Designing a minibinder for an HD domain protein

The site on this HD domain-containing protein from Gammaproteobacteria poses a problem of mixed chemistry. Aromatic and aliphatic side chains lie among arginines, histidines and acidic residues, many of them on loops, so a binder has to cover nonpolar surface while accommodating the charges beside it.

Target sequence: MNQTTPPVLLSTEERQAVLEHTTGCFALPPHSPHGPDHWHRVRHNGLLLAETTGANPRVIELFAFFHDSCRETDGWDIEHGPRGADLALAAFTKGRLPASQAELDLLVVACQGHTVERSHADPTIATCWDADRLDLPRVGITVNPDYLCTTAARDPQVIAAAEARAKSREPRFPE

Starting minibinder: MKTPFEKFKEELLKLAKKYSPSEVKEKGKKLLEEGIDGLTADVVILMILEDFVKALEEERKKQ

Co-folded model of the target and the binder:
Amino acid sequence: MNQTTPPVLLSTEERQAVLEHTTGCFALPPHSPHGPDHWHRVRHNGLLLAETTGANPRVIELFAFFHDSCRETDGWDIEHGPRGADLALAAFTKGRLPASQAELDLLVVACQGHTVERSHADPTIATCWDADRLDLPRVGITVNPDYLCTTAARDPQVIAAAEARAKSREPRFPE
Amino acid sequence: MKTPFEKFKEELLKLAKKYSPSEVKEKGKKLLEEGIDGLTADVVILMILEDFVKALEEERKKQ
Repeated sequence: MNQTTPPVLLSTEERQAVLEHTTGCFALPPHSPHGPDHWHRVRHNGLLLAETTGANPRVIELFAFFHDSCRETDGWDIEHGPRGADLALAAFTKGRLPASQAELDLLVVACQGHTVERSHADPTIATCWDADRLDLPRVGITVNPDYLCTTAARDPQVIAAAEARAKSREPRFPE
Repeated sequence: MKTPFEKFKEELLKLAKKYSPSEVKEKGKKLLEEGIDGLTADVVILMILEDFVKALEEERKKQ
């Protein structure tokens, strides 16, 4: 069994298990702007940023799947950050989170703060938050570089590509 | 038609015409919490509210 390994992506099996768990906990409709399609774009954004920021890619993937998983509404719900962190901690305690203790600690802080904190000094946490904020165009909000944490995310080409991904998911409304 | 975010910005401007910066902060937070259907992106909109109130405070010092 894996114990302490170099920061690498989740295995396909680990990712599937985490996705099944967090999707199973997600209370909002599948078309919610906070649902799994958003999670996958956050994962994509964060992994691209990590190439420059040095963020831990395993934590980025886990953040993408947990950060909004416990939302109760698409409106104002700042407590969903702490609830997502609690879900991750519970999975870890049960031996079902594919993370070291150090990775869990980062994940908990990233989830808790992503709803209220402007910035963070830790490159993994900062990358997680920028990965999320880069997907704001999905809800009609232009990305403002002043509200991003990392220099990597403020690159206009990074912002433009993330905006294109957020908008290219134009809803294929179920008929 | 105006997005929820555009509505939020317009409401902040209306509040600024009637209220002190501290009152705008309080009422702006209520708009975030319950006043605009479909408004999302909690942290960035909170940051926008905070920055708006700071700008209003600075504007009022000049008057």

The binder initially lays its third helix against target residues that include R118, L136 and Y147, while its second helix touches target W76. All structures and changes in binding described here come from computation, and none has been checked by measurement. Each candidate is made from, and compared with, the best design so far, called the template. Replacements are always in the binder.

1. What happens when M47Y and D51V are made together in the third helix? Result: The pair is predicted to be strongly deleterious, and no reliable binding arrangement emerges. In the template, M47 rests against target R118 and Y147, while D51 forms a salt bridge with the former and a hydrogen bond with the latter. Valine can make neither polar interaction, although the bulkier tyrosine may share the blame.

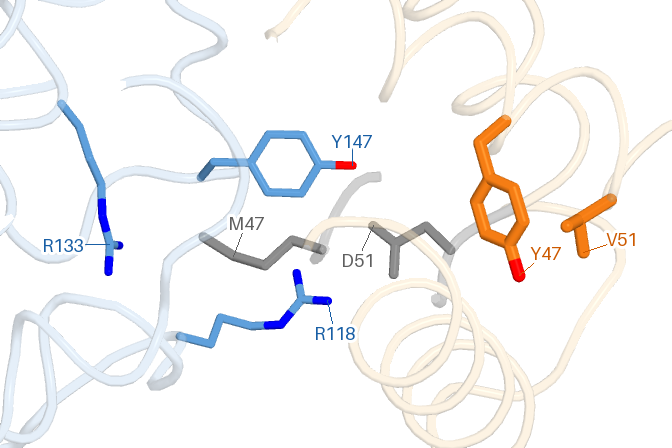
M47Y and D51V are overlaid on the template's pose near R118, R133 and Y147, with old side chains gray, new ones orange and target residues blue. Here and below, any dashes link polar atoms that lie close in one sampled model; a bond that most other predictions lack is treated as absent in the text.

2. How does T40D, in the loop before the third helix, affect the design? Result: It is computed to be unfavorable. Like threonine, the aspartate lies against target H34, and it adds a backbone hydrogen bond to that residue and a contact with target V139. These gains do not explain the outcome.

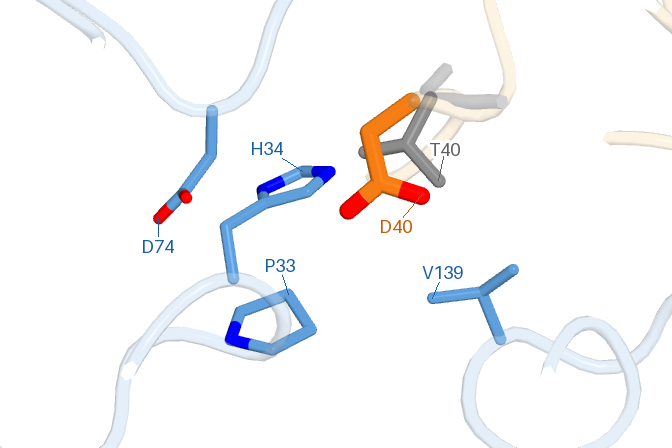
T40D is shown with target P33, H34, D74 and V139.

3. What follows from combining L13E in the first helix with D42E in the loop? Result: This candidate is predicted to improve binding and becomes the template. Position 13 has no lasting target contact before or after. D42 has none either, but E42 forms a salt bridge with target R71, lies against W76, D77 and I78, and hydrogen-bonds to the D77 backbone. Binder L39 gains packing and a backbone hydrogen bond with target W76, and binder T40 a hydrogen bond to target H34, while the third helix loses some packing. Glutamate's longer reach is the likely cause, though it is not tested alone.

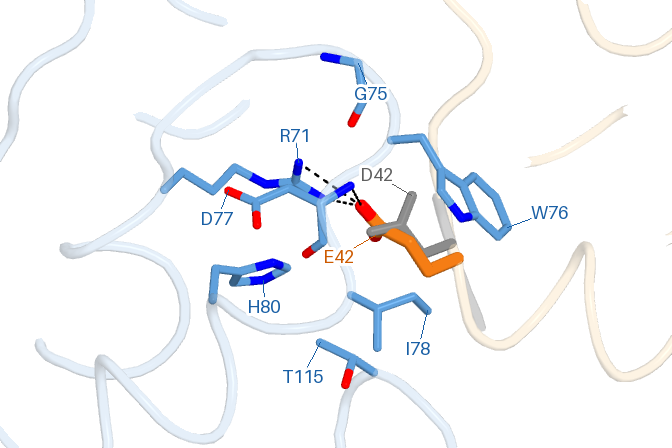
D42E is shown with target R71, W76, D77, I78 and H80.

4. What is the effect of T40D and E42D in the loop, plus I45V in the third helix? Result: The combination is predicted to impair binding severely. D40 lacks threonine's hydrogen bonds to target R71 and the D74 backbone. D42 keeps the R71 salt bridge but none of glutamate's other contacts. Where I45 meets target W76, V45 only grazes target I141, and binder L39 also lets go of W76. Together, the changes appear to loosen the hold on this target loop.

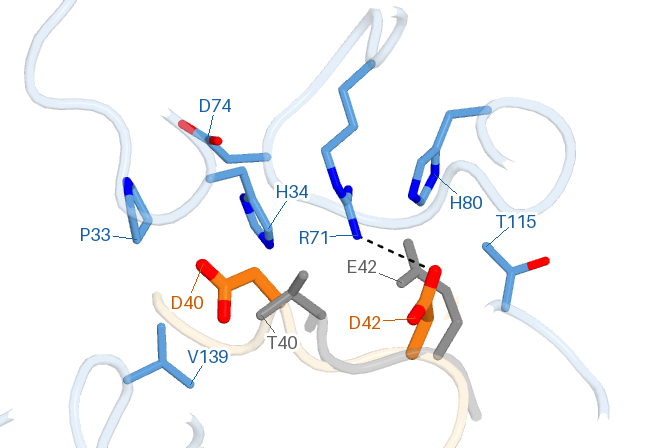
E42D and T40D are shown with target H34, R71, D74 and V139.

5. How does the binder fare with L32K in the second helix and L39M and E42Y in the loop? Result: The set is computed to be highly unfavorable, leaving no credible pose. All three original residues touch target W76, so that surface is disturbed from several sides. Tyrosine also lacks the charge to pair with target R71, but the individual effects cannot be separated.

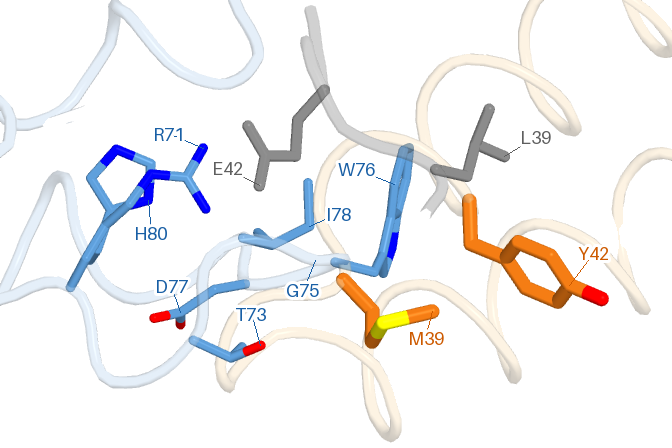
E42Y and L39M are overlaid on the template's pose near target R71, W76, D77 and I78.

6. What does the loop replacement A41D do? Result: It is predicted to be deleterious. Alanine just brushes target L136 and I141, whereas aspartate contacts L136, hydrogen-bonds to H34 and forms a salt bridge with R138. However, binder L39 loses both its contacts with target W76, and binder T40 its hydrogen bond to target R71. The new interactions seem to cost more than they return.

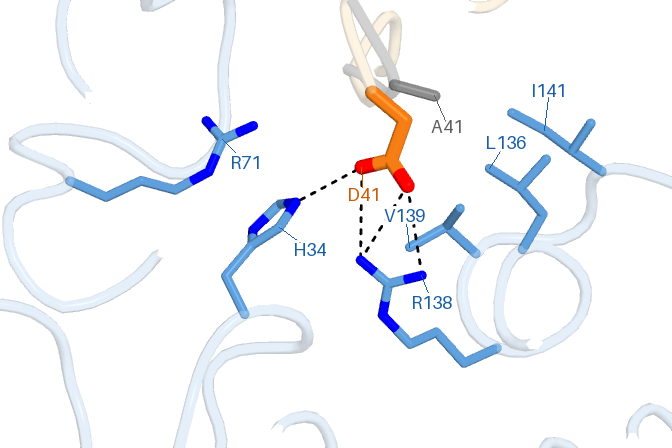
A41D is shown with target H34, L136 and R138.

7. What comes of I48K in the third helix? Result: The prediction is that it impairs binding. Both side chains lie against target Y147, and binder V44 and D51 gain packing there, while binder L39 loses its packing on target W76. Lysine finds no salt-bridge partner, so an uncharged side chain plausibly suits this aromatic surface better.

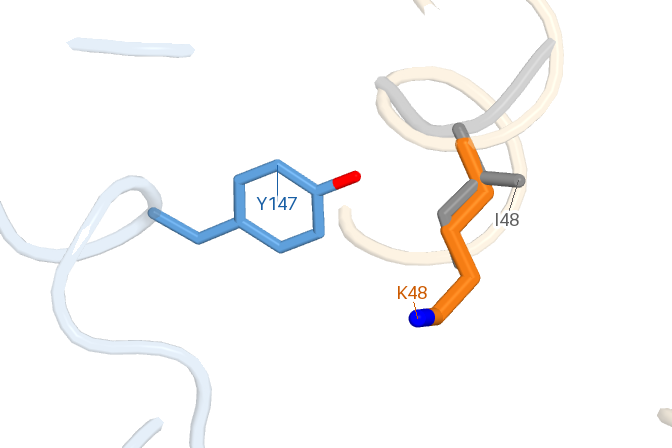
I48K is shown beside target Y147.

8. What if the loop replacement L39V accompanies M47Y and D51V? Result: The trio is predicted to be strongly deleterious, with no dependable pose. Valine shortens a side chain that rests on target W76, and the other replacements again alter the contacts with target R118 and Y147. Since those two already do this much harm in candidate 1, little can be learned about L39V.

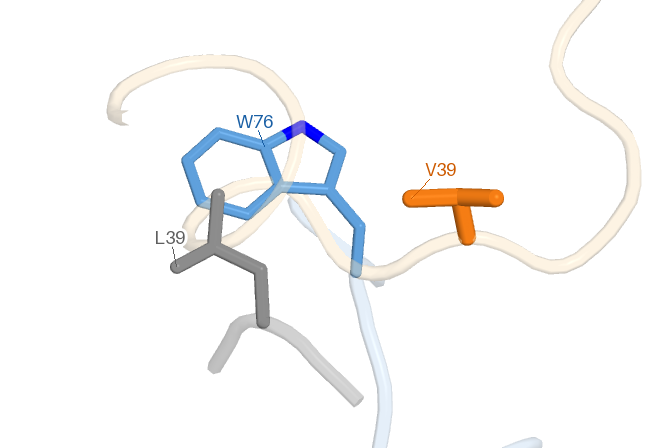
L39V is overlaid on the template's pose beside target W76.

9. How does M47W perform by itself? Result: It is computed to be unfavorable. Tryptophan retains methionine's contacts with target R118 and Y147 and adds E117 and R133, but the binder shifts. Its A41 picks up contacts with target R71, D74 and G75, while its L39 leaves target W76 and its T40 loses the hydrogen bond to target H34. A slender, flexible methionine probably fits here with less disturbance than a rigid ring.

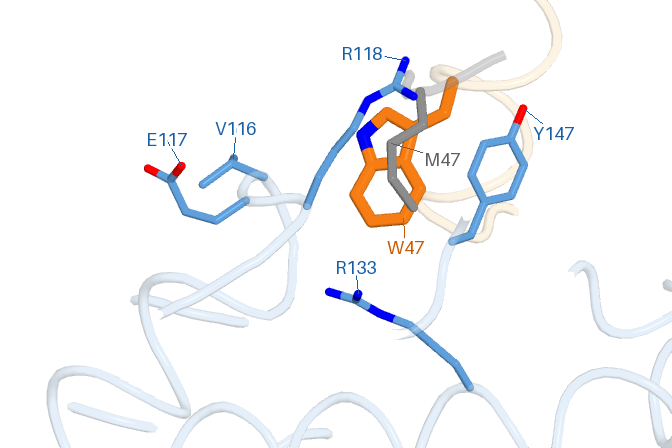
M47W is shown with target E117, R118, R133 and Y147.

10. What is the outcome of L32I, T40R and E42W together? Result: They are predicted to impair binding greatly, and no convincing complex forms. L32I reshapes a contact with target W76. T40R puts a long, positive side chain where threonine hydrogen-bonds to target H34 and R71, and E42W removes the acid paired with R71. Crowding and charge mismatch are both plausible explanations.

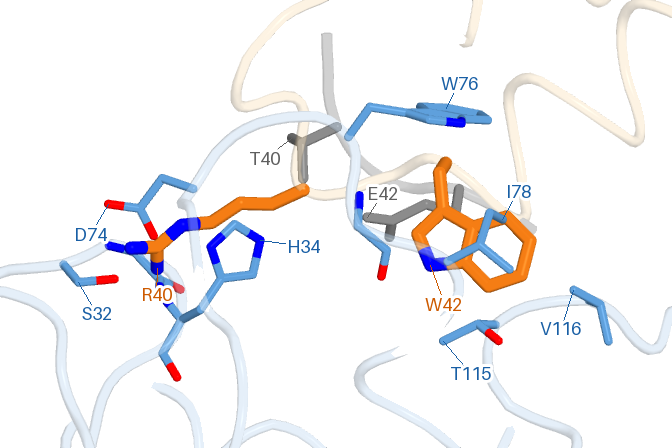
T40R and E42W are overlaid on the template's pose near target H34, D74, W76 and D77.

11. What happens with E42D in the loop and M47Q and E50F in the third helix? Result: This candidate is computed to be very unfavorable, and its placement is uncertain. It shortens the acid that reaches target R71, makes the contact with target R118 and Y147 more polar, and removes the salt bridge from binder E50 to R118. Any of these could contribute.

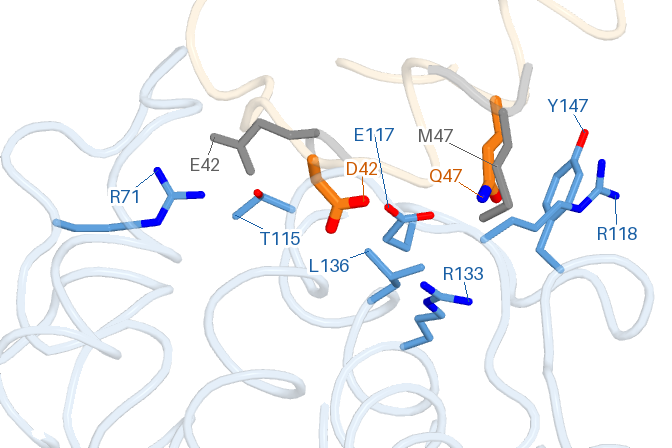
E42D and M47Q are shown with target R71, R118 and Y147.

12. What does D51F do on its own? Result: A large deleterious effect is predicted, with no trustworthy pose. Phenylalanine cannot supply aspartate's salt bridge to target R118 or its hydrogen bond to target Y147. The two candidates containing D51V fare similarly, which suggests that this position needs a polar side chain.

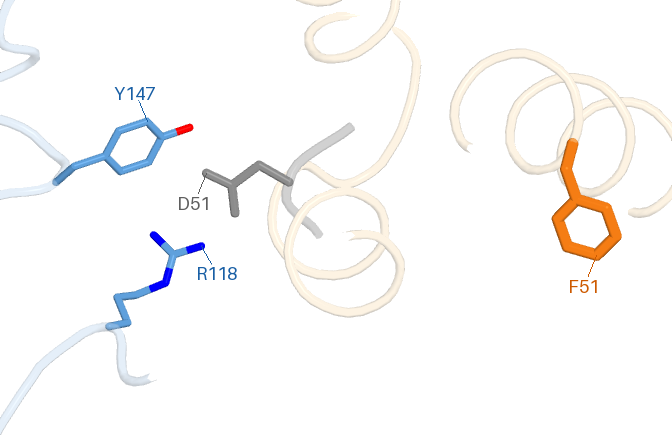
D51F is overlaid on the template's pose near target R118 and Y147.

13. How does L32Q in the second helix change matters? Result: It is predicted to be beneficial and is carried into the template. Glutamine lies against target W76 just as leucine does, and the only added contact is binder D51 packing against target Y147. A neutral amide may suit a partly exposed spot beside the ring, but the contacts offer no clear explanation.

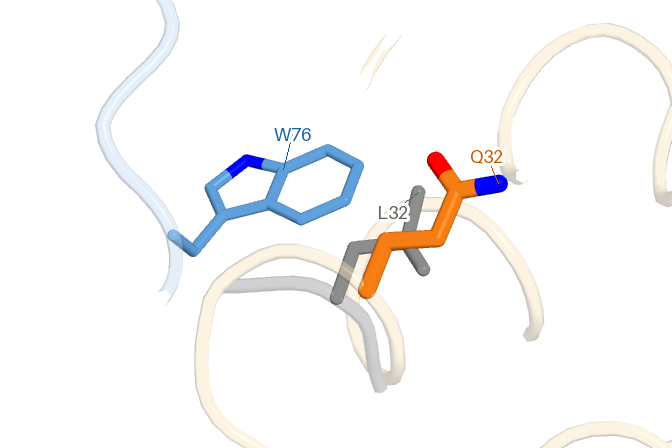
L32Q is shown beside target W76.

14. What follows from V44Y and E50R in the third helix? Result: The pair is predicted to impair binding sharply, giving no reliable pose. V44 nestles against target L136 and Y147, where tyrosine may be too large. E50R turns a salt bridge with target R118 into a possible repulsion. Neither replacement is tested separately.

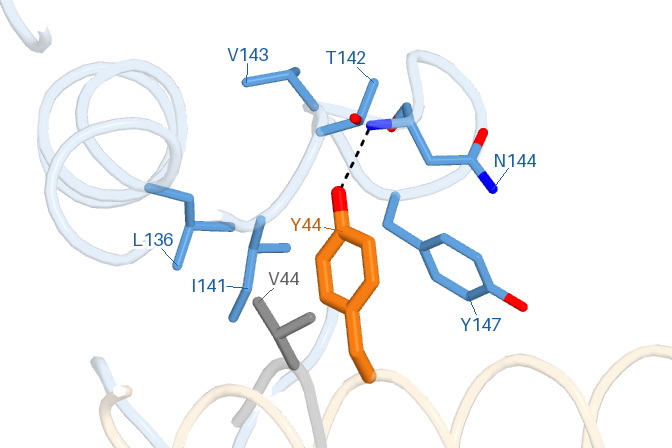
V44Y is shown with target L136, I141 and Y147.

15. How does A41D behave now that the template carries Q32? Result: It is computed to be strongly unfavorable. In place of alanine's faint contacts, aspartate again engages target H34, L136 and R138. Binder L39 again parts from target W76, and binder V43 loses its contact with target R133. As in candidate 6, an extra salt bridge does not appear to offset the losses.

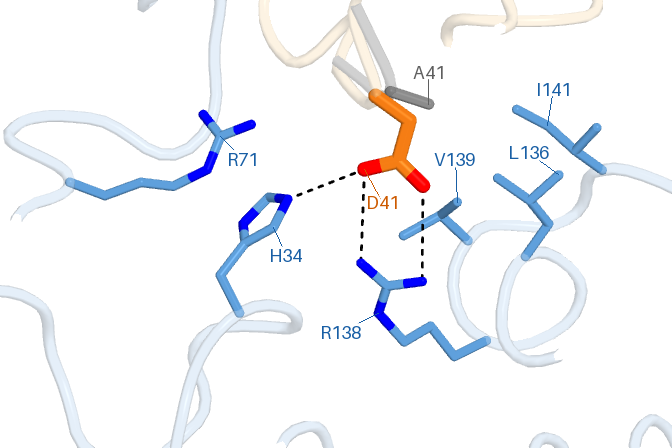
A41D is shown with target H34, L136, R138 and I141.

16. What if A41D comes with E42D and, in the second helix, S22E? Result: The combination is predicted to improve binding, and all three replacements enter the template. Position 22 makes no lasting target contact either way. D41 now takes over the role of E42: it pairs with target R71, lies against W76 and D77, and hydrogen-bonds to H80 and the I78 backbone. Binder V44 and I45 regain target R133 and I141. The gain comes even though binder L39 leaves target W76, binder T40 loses its bond to target H34, and binder D42 sits near the like-charged target D132. Shortening residue 42 probably frees the R71 site for D41, which would explain why A41D behaves differently alongside E42.

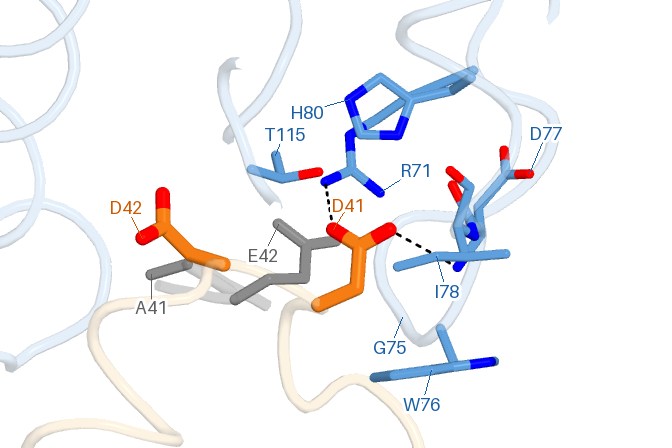
A41D and E42D are shown with target R71, W76, D77, I78 and H80, with the old binder overlaid on the new pose.

17. What is the effect of Q32M? Result: It is predicted to be markedly deleterious. Methionine, like glutamine, rests on target W76. Binder D51 recovers a salt bridge with target R118, but binder D41 loses its hydrogen bond to target H80, and binder V43 its backbone bond to target T115. Glutamine has now outperformed two nonpolar residues, hinting that its polarity matters, though the link to these distant losses is unclear.

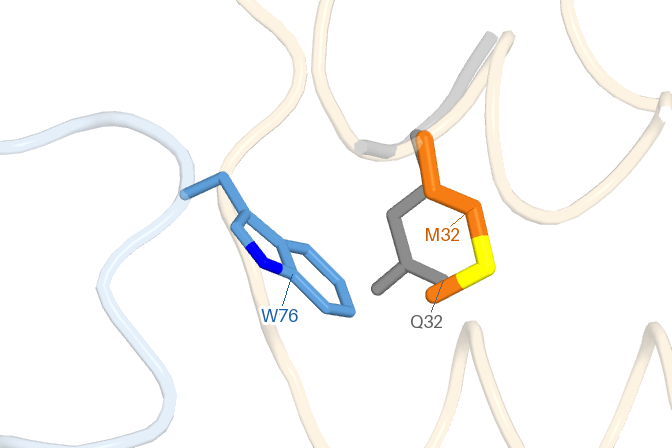
Q32M is shown beside target W76.

18. How do Q32D and E33A in the second helix fare together? Result: They are computed to be unfavorable. A33 preserves the contact with target W76, but the shorter D32 hardly reaches the ring. Binder D41 loses its hydrogen bond to the target I78 backbone, while binder T40 and V43 gain contacts with target H34 and E117, respectively. Poorer coverage of W76 may be responsible, but neither replacement is isolated.

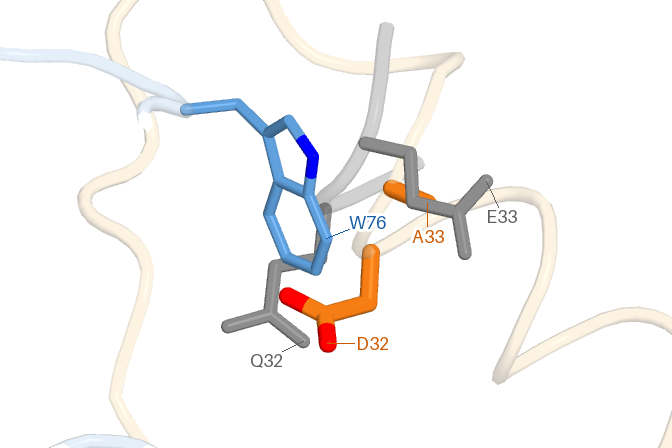
E33A and Q32D are shown beside target W76.

The best design is candidate 16, which is predicted to bind far better than the start and has a confidently modelled interface. It carries L13E, S22E, L32Q and A41D, with position 42 back to aspartate.

Final minibinder: MKTPFEKFKEELEKLAKKYSPEEVKEKGKKLQEEGIDGLTDDVVILMILEDFVKALEEERKKQ

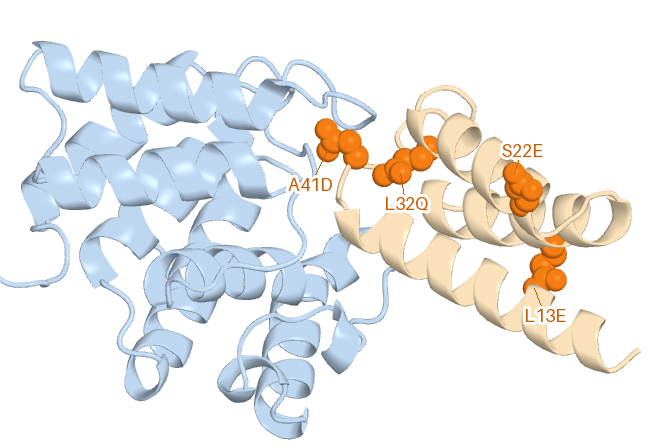
The final complex has the target in pale blue, the binder in pale orange and the side chains that differ from the start as orange spheres.

For this target, the predictions favor an acidic binder residue that reaches target R71 and also hydrogen-bonds to the backbone around D77 and I78. Either E42 or, in the best design, D41 accompanied by D42 can do this. Target W76 is best met by a neutral, polar glutamine at binder position 32, with E33 alongside.

Along the third helix, the predictions favor moderately sized nonpolar side chains: V43 against target T115 and V116, V44 against L136 and Y147, I45 joining binder F5 at I141, and M47 and I48 against Y147. Acids complete the surface, with binder E50 paired to target R118 and binder D51 hydrogen-bonded to target Y147.

The computed outcomes argue against nonpolar residues at binder position 51, bulky rings at 47, lysine at 48, methionine at 32, aspartate at 40, and D41 next to E42. Aromatics at 42 or 44 and the removal of E50 also look risky, though they appear only in combinations. Added contacts alone are a poor guide, since several candidates gain them while losing their hold elsewhere.